Nanobody recognition of an HMA domain-containing protein

The target was an HMA domain-containing protein from Alphaproteobacteria, possibly a single domain of a longer chain.

Target sequence: MTLHEVASLTLPIGIVCVGCLRRVLRTAEQIGAAEGDHRTLEQAGVRCGRCRAQRFDVFCFDTERSVRAFMKSEPS

The starting nanobody (VHH) was: QVQLVESGGGLVQPGGSLRLSCAASGSVSSINILGWYRQAPGEQRESVASMLRNGGLYYADSVKGRFTISRDNAKNTVALQMNSLKPEDTAVYYCHALRWLKGKLSHYWGQGTQVTVSS

The site lay across the target's strands and neighbouring loops and helix. It combined nonpolar side chains (V18, L21, F59, F61, F70) with charged ones (R23, R55, D57), and the nanobody met it with all three CDRs and part of its framework. Numbering is sequential along each chain and follows no antibody scheme. Every structure and binding effect described here was computed, not measured. Each variant was built on the baseline, the best design up to that point, and compared with it.

1. H96->L, in CDR3, was predicted to impair binding severely. Histidine and leucine both rested against the target's L21, so the contacts did not explain the loss. The ring's flat shape or polar nitrogens may have mattered, even beside a nonpolar partner.

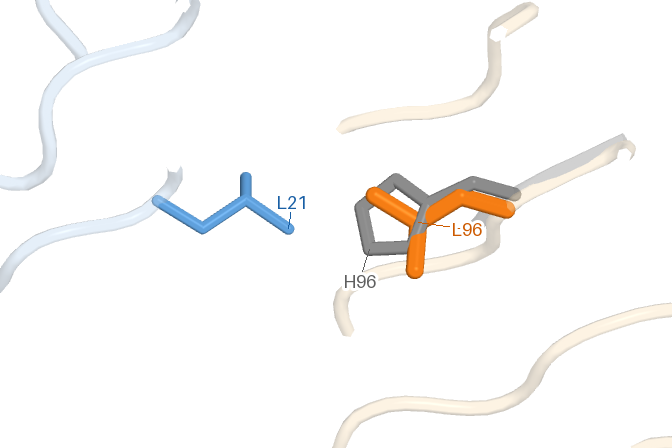
H96->L beside the target's L21, with the old side chain in gray, the new one in orange and target residues in blue. Throughout, dashed lines are the polar contacts of just the one model drawn; the text counts only contacts that most of the models share.

2. Y58->F in CDR2, together with K104->H in CDR3, was expected to hurt binding. Phenylalanine kept tyrosine's contacts with the target's V18, G19, A53 and R55, and position 104 still only grazed the target's S73. The binder's I33 lost touch with the target's D57, but the cost could not be assigned to either mutation.

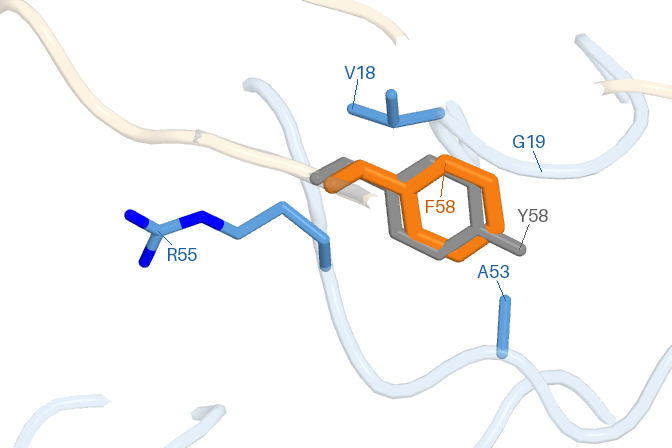
Y58->F with the target's V18, G19, A53 and R55.

3. Combining Y58->V with L105->F in CDR3 was predicted to impair binding greatly, and the complex could not be modelled reliably. L105 had fitted against the target's R23, F59 and F70, with its backbone hydrogen-bonded to S73. Phenylalanine may have crowded that space, or valine may have been too short to replace the tyrosine ring.

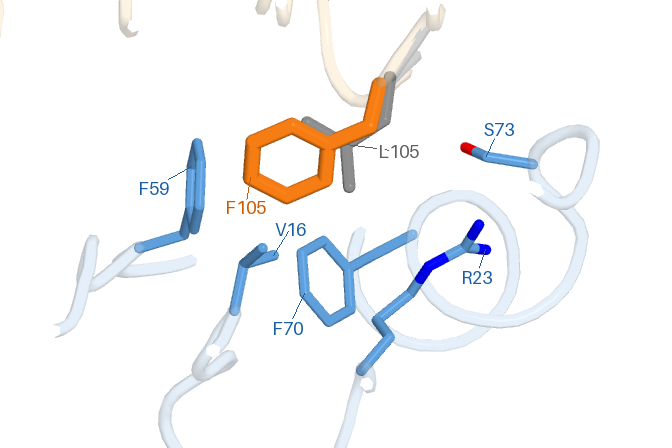
L105->F, laid onto the earlier design's pose, with the target's V16, R23, F59, F70 and S73.

4. The CDR1 mutations N32->Q and I33->H were predicted to improve binding. Position 32 exchanged its hydrogen bond to the target's D57 for contact with F59. Position 33, which had merely lain against D57, now hydrogen-bonded to it and reached V18, plausibly a better match for a carboxylate beside a nonpolar residue. The binder's L98 gained the target's V16 and D57, while its L52 lost D57 and its L105 lost F70. Both mutations entered the baseline.

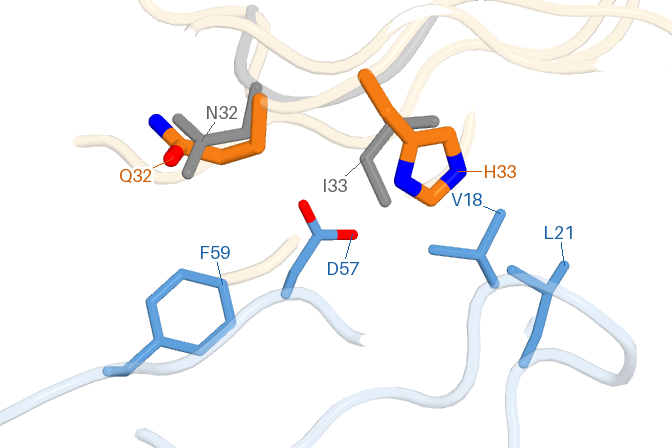
I33->H and N32->Q with the target's V18, L21, D57 and F59.

5. On its own, Y58->K was expected to hurt badly, and it left no dependable binding pose. Lysine probably could not reproduce the ring's broad contact with the target's V18, G19, A53 and R55, and its positive charge may have been unwelcome near that arginine.

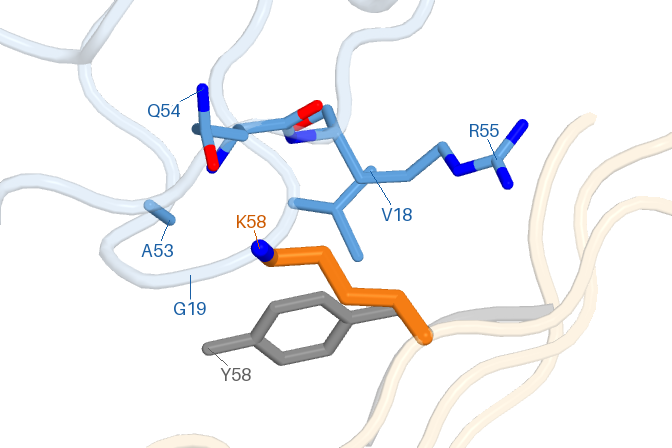
Y58->K, laid onto the earlier design's pose, with the target's V18, G19, A53, Q54 and R55.

6. A variant carrying L52->F in CDR2 and L105->F was predicted to impair binding sharply, with its placement on the target uncertain. L52 had touched the target's V18 and R55, and L105 its R23 and F59. Either ring could have been too bulky; suspicion fell on F105, shared with variant 3, although it was never tested alone.

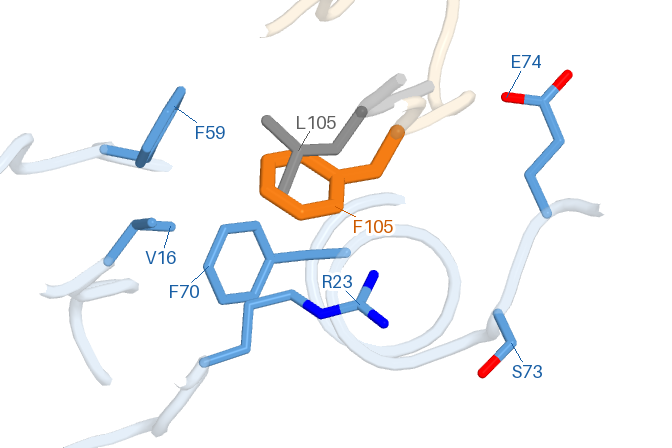
L105->F with the target's V16, R23, F59, F70, S73 and E74.

7. Q32->L with the CDR2 mutation L57->M was expected to hurt considerably. L32 stayed against the target's F59, but M57 lost the backbone hydrogen bond that L57 had made to the target's R55. The binder's L52 also left R55, and its L98 left V16 and D57, suggesting that the loops had loosened across the site.

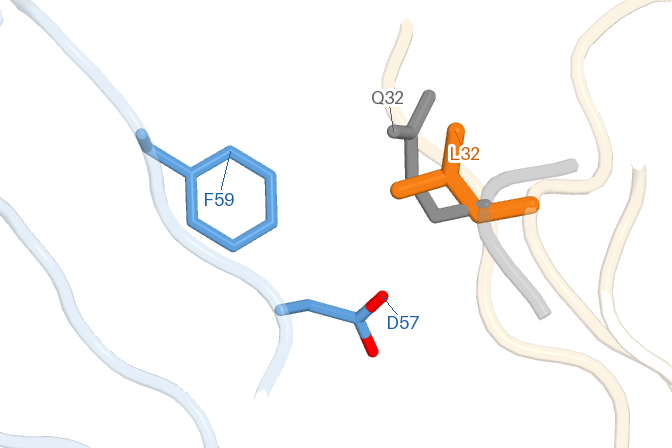
Q32->L with the target's D57 and F59.

8. Together, H33->W and the CDR3 mutation H107->Y were predicted to impair binding heavily. Tryptophan spread over the target's V16, V18, L21 and D57 but gave up the hydrogen bond to D57. Y107 kept the target's L21, reached E74 and P75, and formed backbone hydrogen bonds with S76. The binder's L105 regained F70, whereas its L98 lost V16 and D57. Broader contact may not have compensated for depriving D57 of a polar partner.

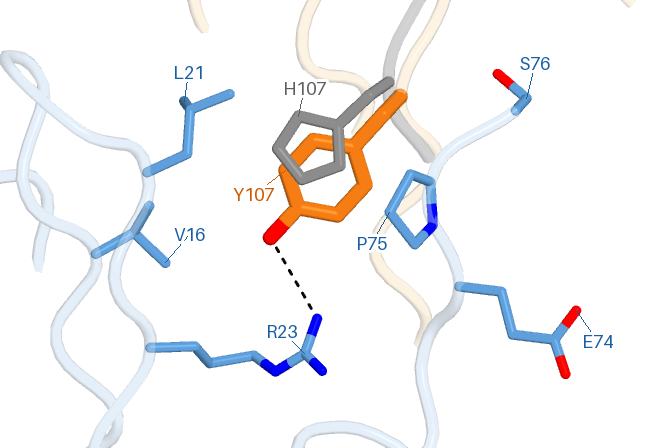
H107->Y with the target's V16, L21, R23, E74, P75 and S76.

9. L52->N paired with L57->R was expected to hurt binding. R57 preserved the backbone hydrogen bond to the target's R55, but N52 abandoned leucine's contacts with V18 and R55 and only brushed D57. The lost packing, or the new positive charge near R55, could have been responsible.

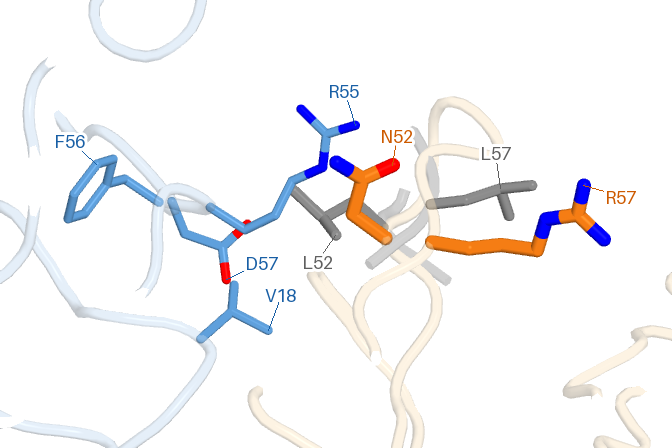
L52->N and L57->R with the target's V18, R55, F56 and D57.

10. The single CDR2 mutation S50->E was predicted to impair binding markedly. Serine had scarcely reached the target's V18, whereas glutamate pressed against it. The binder's L52 lost V18 and R55, and its L57 lost the hydrogen bond to R55. A longer, charged side chain at this nonpolar spot probably pushed CDR2 away.

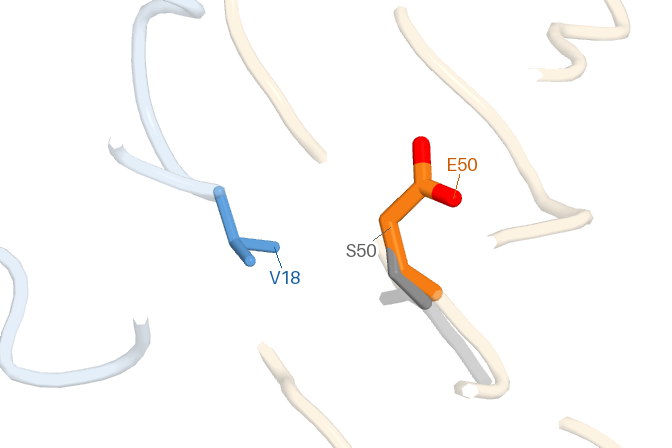
S50->E beside the target's V18.

11. By itself, Q32->V was expected to hurt. Valine touched the target's F59 as glutamine had, but the binder's L98 lost the target's D57, as it had in the variant containing L32. A nonpolar side chain here may have supported the neighbouring loops less well.

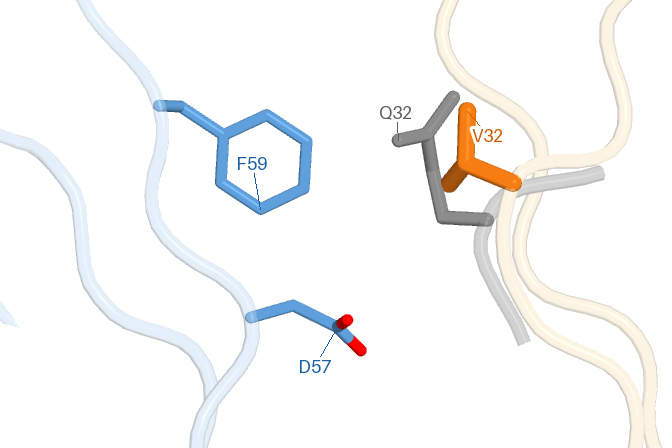
Q32->V with the target's D57 and F59.

12. G103->W, in CDR3, was predicted to improve binding. Glycine had made only glancing contact with the target's A69, F70 and S73. Tryptophan lay against R65, S66 and A69, and the binder's L105 recovered the target's F70. The large ring apparently covered helical surface that glycine had left unused, and W103 joined the baseline.

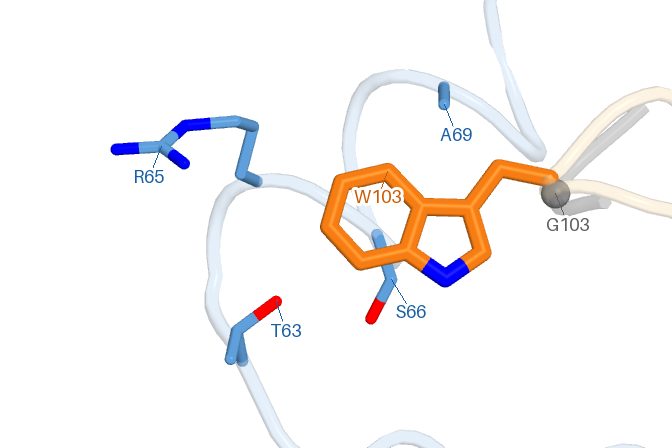
G103->W with the target's T63, R65, S66 and A69.

13. S50->Q combined with L105->D was expected to hurt severely, and no trustworthy complex emerged. Glutamine added bulk beside the target's V18, as glutamate had in variant 10. Aspartate put a charge where leucine had met the target's F59 and F70, a likely penalty despite the nearby R23. Either could have sufficed.

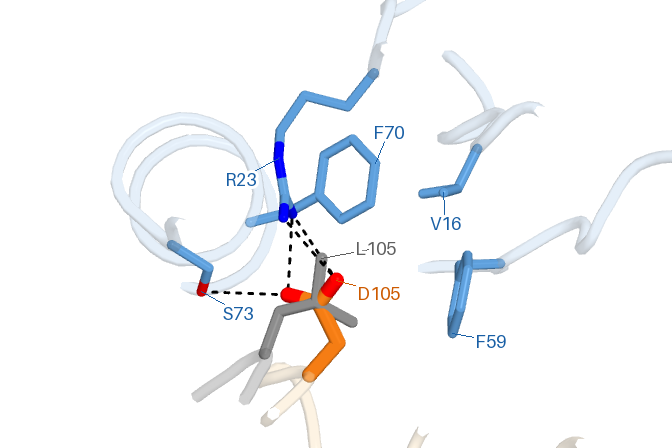
L105->D with the target's V16, R23, F59, F70 and S73.

14. H33->R and L105->I together were predicted to improve binding. Arginine replaced the hydrogen bond to the target's D57 with a salt bridge and lay against V18, while isoleucine retained all of leucine's contacts. The binder's W103 gained the target's F61 and D62 and a backbone-to-backbone hydrogen bond with F70, although Q32 lost F59, L52 lost V18 and Y58 lost G19. The charge pair was a plausible source of the gain, but was not isolated. Both mutations were carried forward.

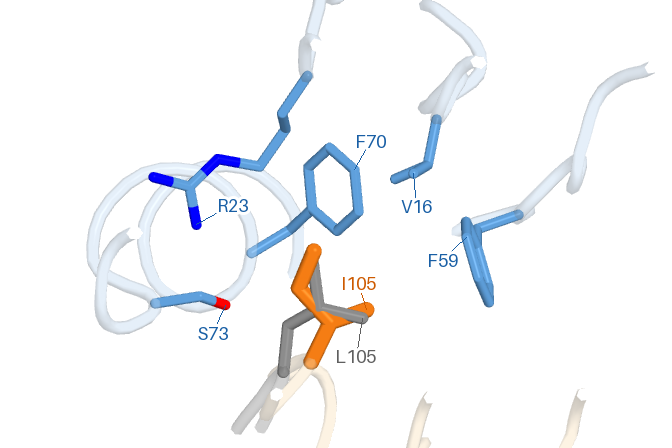
L105->I with the target's V16, R23, F59, F70 and S73.

15. R33->M with W100->M in CDR3 was predicted to impair binding substantially. M33 kept the target's V18 but lost the salt bridge to D57. M100 kept the target's F59 and F70 but lost F61, and the binder's I105 slipped off F59. New contacts from the binder's Q32, L52 and Y58 apparently could not offset the missing charge and aromatic ring.

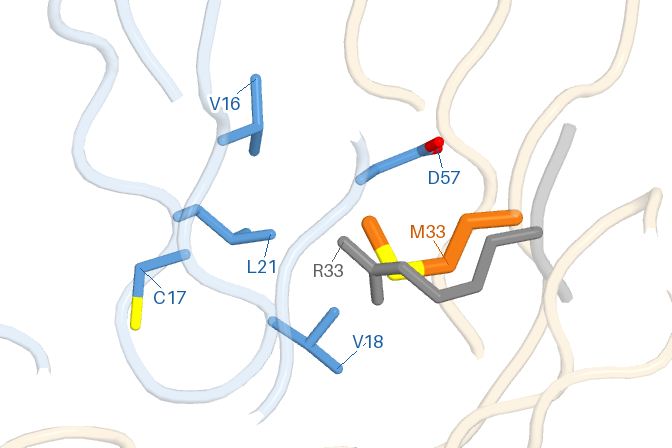
R33->M with the target's V16, C17, V18, L21 and D57.

16. With L52->R and L57->D, binding was predicted to stay about the same. Both leucines had by then been marginal to the interface. R52 formed a salt bridge with the target's D57, and the aspartate at binder position 57 made a backbone hydrogen bond to the target's R55. The binder's L98 gained V16, but its R33 no longer lay closely against the target's D57, so the arginines may have competed for one carboxylate. The baseline was unchanged.

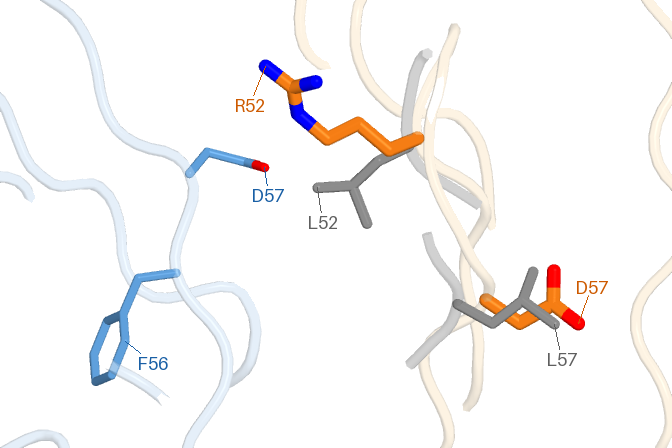
L57->D and L52->R with the target's F56 and D57.

17. R33->A together with Y58->L was expected to hurt greatly, and the nanobody's position could not be established. Alanine could not form the salt bridge to the target's D57, and leucine lacked the ring that had covered V18 and R55. Their separate costs remained unknown.

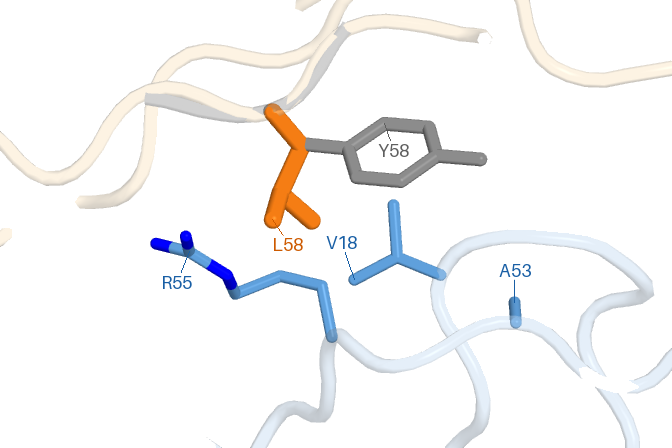
Y58->L, laid onto the earlier design's pose, with the target's V18, A53 and R55.

Variant 14 was the best design overall. It differed from the start by N32->Q, I33->R, G103->W and L105->I, had a confidently modelled interface, and was predicted to improve binding greatly over the starting nanobody.

Final sequence: QVQLVESGGGLVQPGGSLRLSCAASGSVSSIQRLGWYRQAPGEQRESVASMLRNGGLYYADSVKGRFTISRDNAKNTVALQMNSLKPEDTAVYYCHALRWLKWKISHYWGQGTQVTVSS

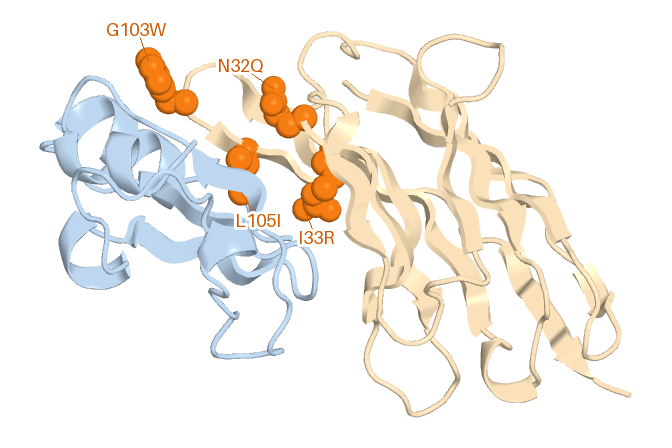
The final complex, with the target in pale blue, the binder in pale orange and side chains that differ from the start as orange spheres.

The predictions favored a binder that gave the target's D57 a polar partner at position 33, preferably arginine, and covered its aromatic and helical surface with CDR3. There, W100 met F59, F61 and F70, W103 reached F61, D62 and S66, and a branched aliphatic residue at 105 sat against R23, F59 and F70. Tyrosine was preferred at binder position 58, over the target's V18 and R55, and histidine at 96, beside L21. The binder's Y37, H107 and W109 also surrounded L21, with Y37 hydrogen-bonded to the backbone of the target's V18.

Among single mutations, the predictions disfavored leucine at 96, lysine at 58, valine at 32 and glutamate in place of the small S50. Paired mutations argued, less conclusively, against nonpolar replacements at 33, loss of the ring at 58 or 100, and phenylalanine or aspartate at 105. Added bulk was favored where the target seemed to have open surface, as at 103, but extra contacts elsewhere were no guarantee of better predicted binding.